# Reviewing a minibinder against a Treponema acyl-CoA thioester hydrolase

A tryptophan in a loop marks one side of this site on the Treponema acyl-CoA thioester hydrolase, with a helix and a β-strand making up most of the rest.

Target sequence: MEKVLLEAEMPFKVEFYDVDTMGVVWHGNYIKYMEAVRCVLLDKIGYGYSEMMKEGFAFPVITINLKYVRSLVFGENAVIKAYLLEYKDRLRIKYEVLNSAGMVATKGETVQIAVDWNTKETQFESPELFVQRVEETIGNKAR

Starting 65-residue minibinder: GLAEELLIELMALVAPGAKSVTVYIFEEPQPDGTLEMTFTFDIEDRDGRETEVVVTVTFPARDDQ

Predicted starting complex, target first:
């Protein structure tokens, strides 16, 4: 099921520190870009890292998938997009990185699961406040 | 977090030449109080070859437990 519930995007410029000696982004650095746009998405929901800590939860990543289609080069202006797909039992997000020509450079997906920060116990359902904030945001987007 | 920072470094070792990479991250507290992280990489290269790499990292127990 590929229904997109919410979206976020973040423009970025490929920095010198992101690239190898050939001027191409290191494969692992896409994880950094995904983390950044995920923060944008979570902020739109009103449930960023500060809210997670207040509630006593963490959302560790348990699965990452990356598909490398085209390289990004030093100095390129790119965009990463995040698409929320699941939120009730686990947080599942898909990502697209677009190069300066608007072509897909990299596709990603992350799955995260809520964990009680103190006990480290996995939560079988996402925290109630998180679910409420997501559903409120979806309703506001719809009008 | 620590897992994502370590993962970025590990990707430099496993991802060159990859068409796709899937990573499964598992954290398990051990009986002696240490924390074990297991990273399982399923890698497909552009020739269609598939490789599995498993990396296990152990962090020491906290003294103030």
């Amino acid at each position: 099921m590929e229904k997109v519930l919410l979206e976020a995007e973040m423009p970025f410029k490929v920095e010198f520190y992101d690239v190898d000696t050939m001027g191409v982004v290191w494969h692992g650095n896409y994880i950094k870009y995904m983390e950044a746009v995920r923060c944008v998405l979570l902020d739109k929901i009103g449930y960023g890292y500060s809210e997670m800590m207040k509630e006593g939860f963490a959302f560790p990543v348990i699965t990452i998938n990356l598909k490398y289609v085209r390289s990004l080069v030093f100095g390129e202006n790119a965009v990463i997009k995040a698409y929320l797909l699941e939120y009730k039992d686990r947080l599942r997000i898909k990502y697209e990185v677009l190069n300066s020509a608007g072509m897909v450079a990299t596709k990603g997906e992350t799955v995260q699961i809520a964990v009680d920060w103190n006990t480290k116990e996995t939560q079988f359902e996402s925290p109630e406040l998180f679910v409420q904030r997501v559903e409120e945001t979806i309703g506001n987007k719809a009008r | 977090g620590l897992a994502e920072e370590l993962l970025i470094e590990l990707m430099a070792l496993v991802a060159p030449g990859a068409k796709s990479v899937t990573v499964y991250i598992f954290e398990e507290p051990q009986p002696d109080g240490t924390l074990e992280m297991t990273f399982t990489f399923d890698i497909e290269d552009r020739d269609g070859r598939e490789t599995e790499v498993v990396v296990t990292v152990t962090f020491p127990a906290r003294d103030d437990q």

The binder's first strand pairs with target residues I62 to Y68, while its first helix lies against target H27, G28 and I31. All structures and outcomes here are computed predictions, untested by experiment.

## 1. M11S

Binder M11, in the first helix, rests against target G28 and I31. Shortened to serine, it gives a poorer predicted binder. S11 only grazes target W26, H27, G28 and I31, which suggests that a small polar side chain cannot replace methionine's nonpolar packing. M11 stays.

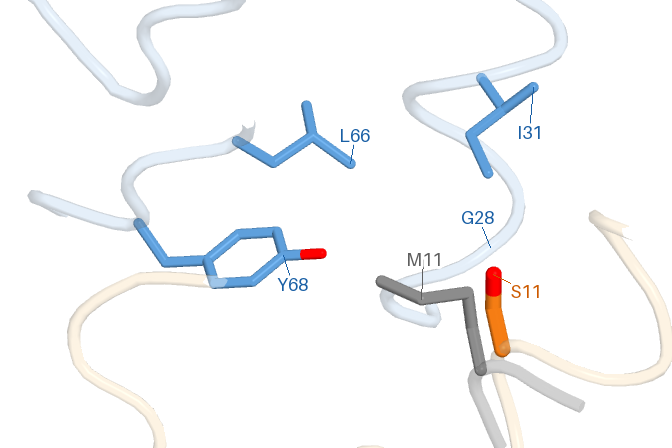
M11S, with the old side chain in gray, the new one in orange and target G28, I31, L66 and Y68 in blue. Only one of the repeated predictions is pictured each time, with dashes for its possible hydrogen bonds; only those that persist from model to model count as bonds in the text.

## 2. S20D

In the binder's first strand, S20 lies against target K67 and becomes aspartate. Predicted affinity is about the same. D20 adds a salt bridge to target K67 and a hydrogen bond to target N65, but these may only repay the cost of desolvating a short, charged side chain. The edit is not kept.

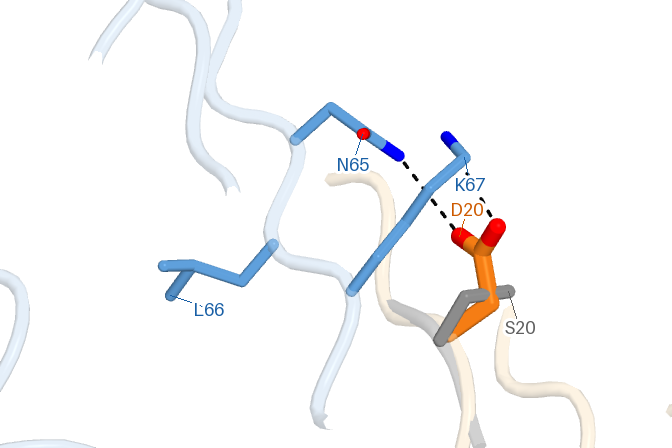
S20D beside target N65, L66 and K67.

## 3. A18H

Histidine replaces binder A18, a loop residue in faint contact with target H27 and Y68. The calculation has no clear preference. H18 merely brushes target Y68, so the ring seems to find little to engage, and alanine remains.

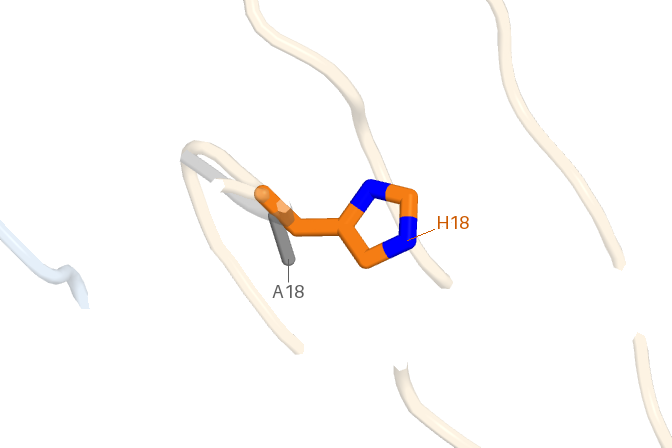
A18H, with no target residue close enough to draw.

## 4. V23H

Binder V23, whose backbone hydrogen-bonds to that of target I64 midway along the paired strands, becomes histidine. The variant underperforms in silico. The binder adopts a different pose in which H23 has no lasting target contact. A bulky polar ring probably suits this strand less well than β-branched valine, which is retained.

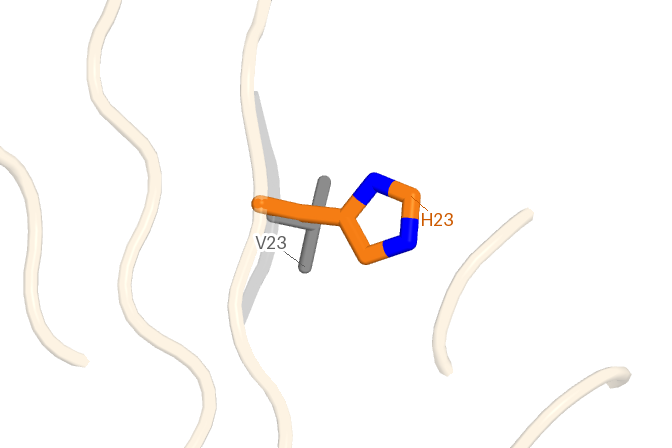
V23H, with the old binder laid onto the new pose and no target residue near enough to draw.

## 5. A15Y

This edit puts tyrosine in place of A15, where the binder helix meets target H27. The predicted effect is strongly negative. The pose changes and Y15 makes no stable contact with the target, plausibly because the original arrangement has no room for the ring. The edit is dropped.

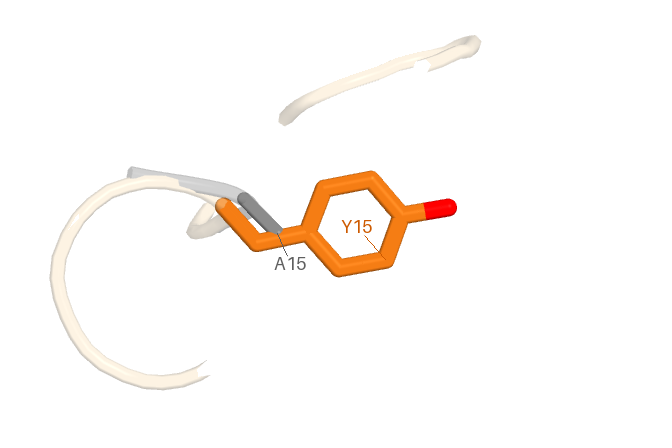
A15Y, with the old binder overlaid on the new pose and no target residue in drawing range.

## 6. A12N

Binder A12, a helix residue with no consistent target contact, becomes asparagine. Predicted affinity is much higher. N12 packs against target W26 and hydrogen-bonds to target N29 and the backbone of target G28. Elsewhere, the backbone of binder A18 gains a hydrogen bond to target H27, while binder E4 loses its salt bridge to target R38 and binder L7 its contact with target I64.

The short amide, able both to donate and to accept hydrogen bonds, appears well matched to the polar groups at the start of the target helix. This variant becomes the best design so far.

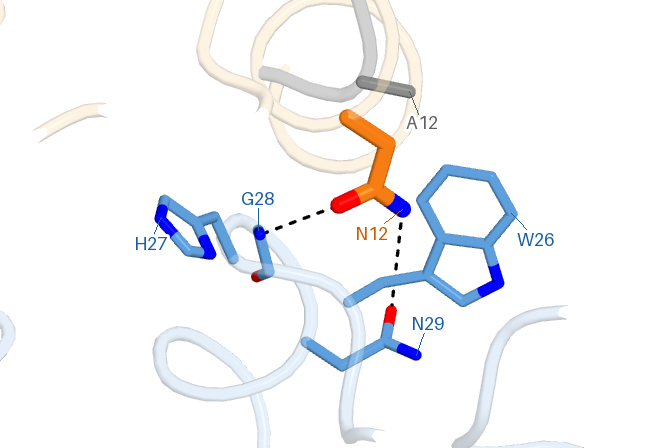
A12N among target W26, H27, G28 and N29.

## 7. Y24F

Binder Y24 leans on target T63 across the paired strands, and this edit removes its hydroxyl. The predicted effect is neutral. F24 keeps the same contact, implying that the ring is enough for it. Tyrosine stays.

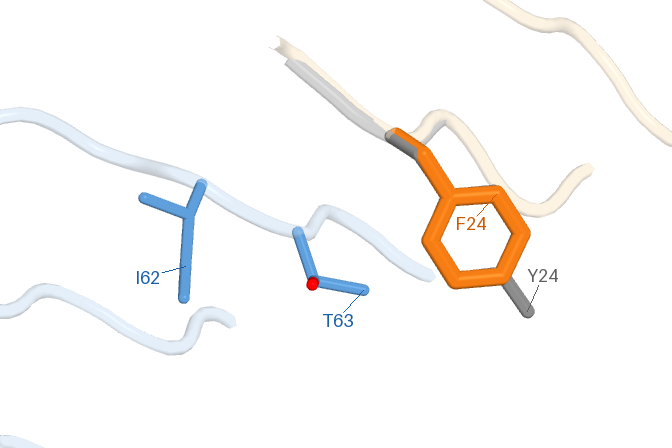
Y24F next to target I62 and T63.

## 8. N12R

Arginine replaces binder N12, which engages target W26, G28 and N29. The calculation disfavors the edit. R12 still touches target W26, but both hydrogen bonds disappear, as does the one from binder A18 to target H27. Binder E4 and L7 recover their earlier contacts without making up the difference. The amide's hydrogen bonds therefore seem to matter more than tryptophan contact alone, and N12 is retained.

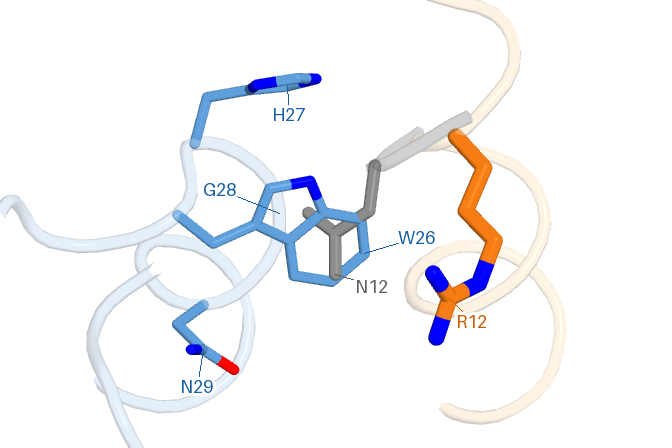
N12R with target W26, H27, G28 and N29.

## 9. K19Y

Binder K19, a strand residue paired with the backbone of target Y68, becomes tyrosine. The two designs perform alike in silico. Y19 makes the same backbone hydrogen bond, which likely explains why the side-chain swap matters little. Lysine is kept.

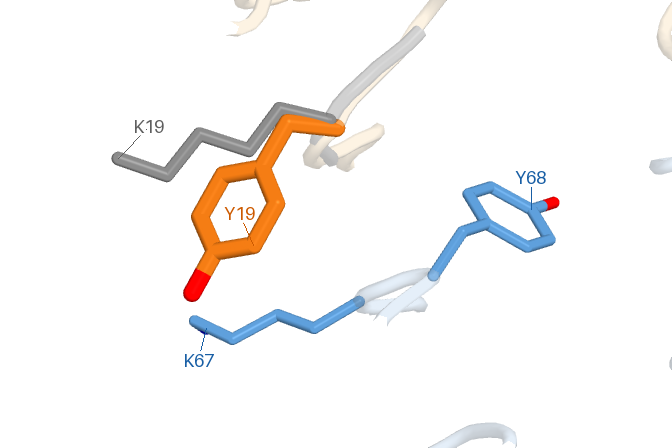
K19Y alongside target K67 and Y68.

## 10. A15I

In the best design so far, binder helix residue A15 only skims target H27. With isoleucine there, predicted affinity is lower. I15 packs against target H27 and Y68, so the contacts alone do not explain the loss. Crowding, or the weaker helix preference of a β-branched residue, may be responsible. Alanine stays.

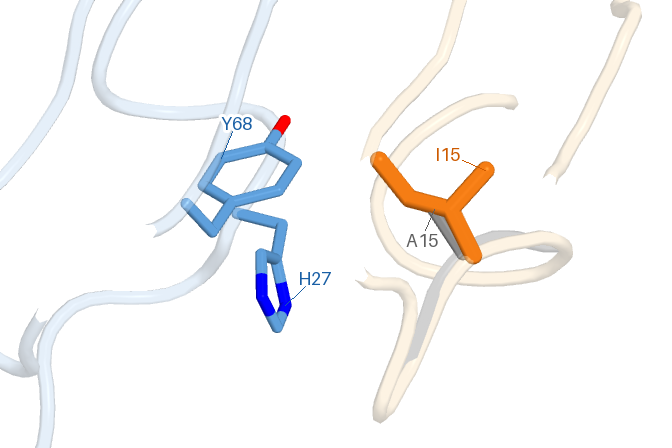
A15I near target H27 and Y68.

## 11. S20E

Binder S20, still resting on target K67, now becomes glutamate. The variant outperforms the best design so far in silico. E20 keeps that packing and adds a salt bridge to target K67 and a hydrogen bond to target N65.

Aspartate makes the same contacts without benefit, so glutamate's extra methylene may allow a more relaxed geometry, although the aspartate variant also lacks binder N12. E20 is carried forward with N12.

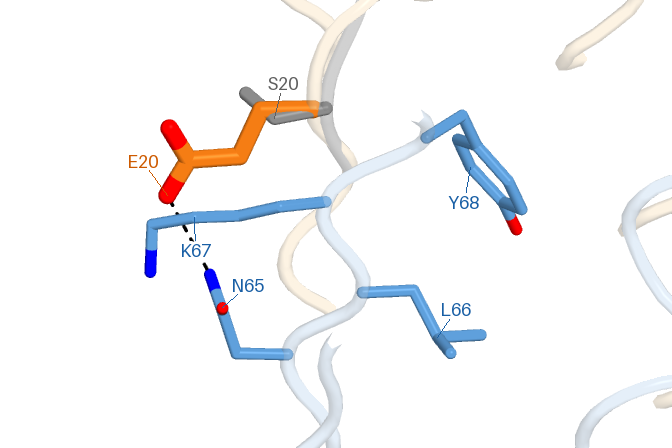
S20E facing target N65, L66, K67 and Y68.

## 12. E20L

Leucine takes the place of binder E20, the strand partner of target N65 and K67. The result is a far poorer predicted binder. The pose changes, leaving L20 without a regular target contact. Since serine holds the pose with no salt bridge, lost charge is probably only part of the cause, and a hydrophobic group may also fit badly beside these polar residues. Glutamate is retained.

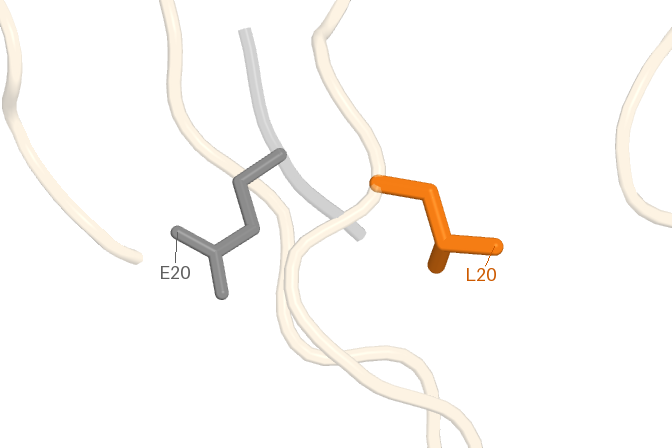
E20L, with the old binder superimposed on the new pose and no target residue close enough to show.

## 13. E4L

Early in the binder helix, E4 sits near the like charge of target E35. Changing it to leucine leaves predicted affinity essentially level. L4 packs against target E35, and binder M11 gains contact with target I31. Any repulsion relieved seems to be minor, and the edit is not adopted.

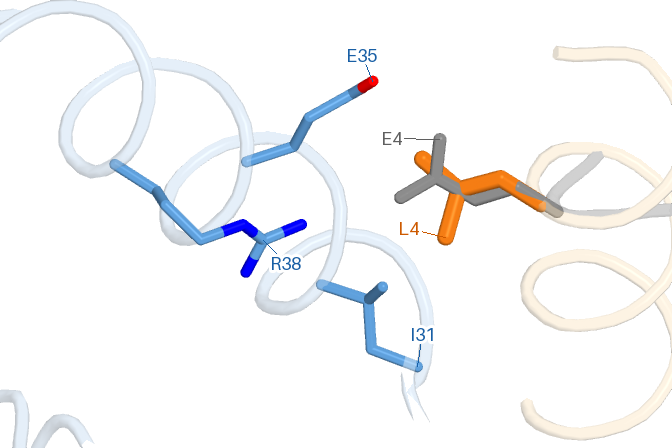
E4L with target I31, E35 and R38.

## 14. V21P

Binder V21 pairs with the backbone of target L66 and touches target Y68. Proline at this strand position is strongly disfavored by the calculation. The binder moves to another pose, where P21 has no persistent target contact. Proline lacks a backbone NH and restricts backbone angles, so it likely disrupts the strand pairing. Valine remains.

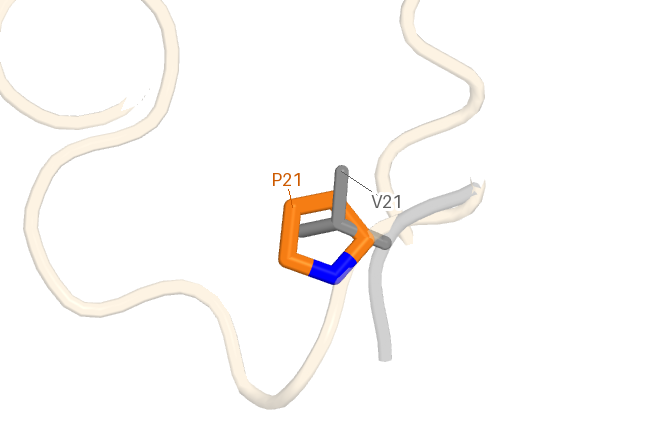
V21P, with the old binder laid onto the new pose and no target residue within drawing range.

## 15. A15I

Isoleucine again replaces binder A15, now in the design carrying E20, where the alanine sits against target H27. The predicted effect is negative. I15 keeps that contact and binder M11 gains one with target I31, so the contacts offer no explanation. Together with the tyrosine variant, both isoleucine results suggest that this helix position suits a small residue. A15 is kept.

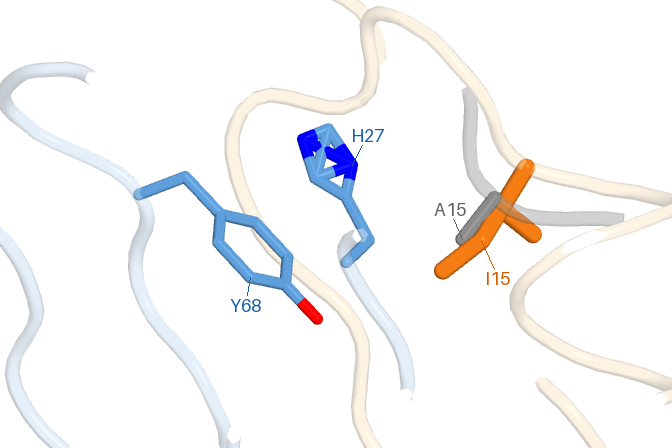
A15I beside target H27 and Y68.

## 16. L7Q

Binder L7 packs from the helix onto target I31 and becomes glutamine. The variant underperforms by a wide margin in silico. Q7 still touches target I31, so the likely cause is the character of the contact: a polar amide gives up water to lie against a side chain that offers no hydrogen bonds. Leucine stays.

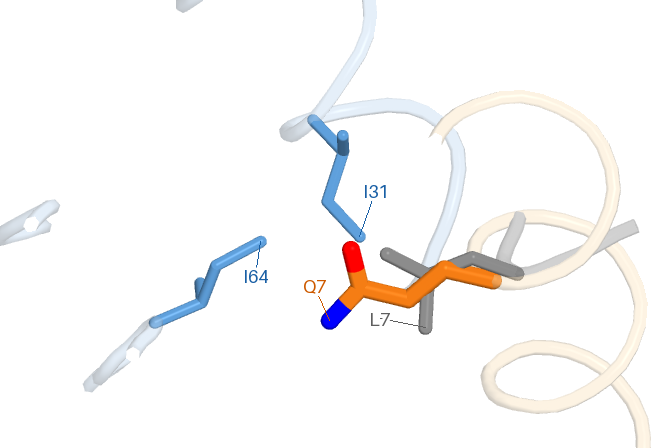
L7Q against target I31 and I64.

## 17. R46P

Proline replaces R46, a binder loop residue that hydrogen-bonds to the backbone of target Y68. Predicted affinity hardly moves. P46 has no sustained target contact, while the backbone of binder G17 gains a hydrogen bond to target H27 and binder A15 loses its packing there. The arginine's bond appears dispensable or offset, and the edit is not carried forward.

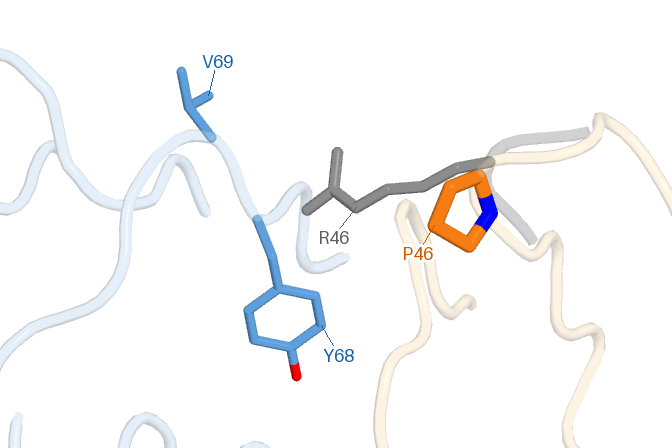
R46P near target Y68 and V69.

## The final design

The best design overall carries A12N and S20E. It is a far better predicted binder than the start, and its interface is modelled with confidence.

Final sequence: GLAEELLIELMNLVAPGAKEVTVYIFEEPQPDGTLEMTFTFDIEDRDGRETEVVVTVTFPARDDQ

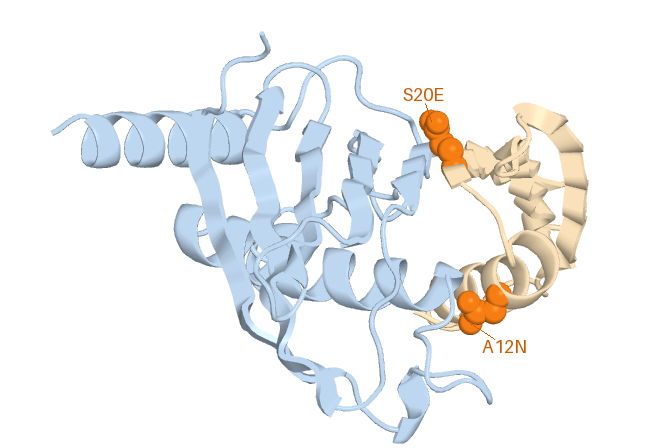
The whole final complex, with the target pale blue, the binder pale orange and the side chains from A12N and S20E as orange spheres.

## What this target wants

The predictions favor a binder strand whose positions 19, 21, 23 and 25 pair with the backbone of target Y68, L66, I64 and I62. Valine suits binder positions 21 and 23, and glutamate at 20 is the best residue tried for reaching target N65 and K67.

On the binder helix, they favor nonpolar side chains at 7, 8 and 11 over target G28 and I31, asparagine at 12 to meet target W26, G28 and N29, and a small residue at 15 beside target H27. Binder positions 4, 18, 19, 24 and 46 each tolerate the one alternative tried.

The binder edits to avoid, by these predictions, are polar replacements at 7 or 11, arginine at 12, bulk at 15, leucine at 20, proline at 21 and histidine at 23.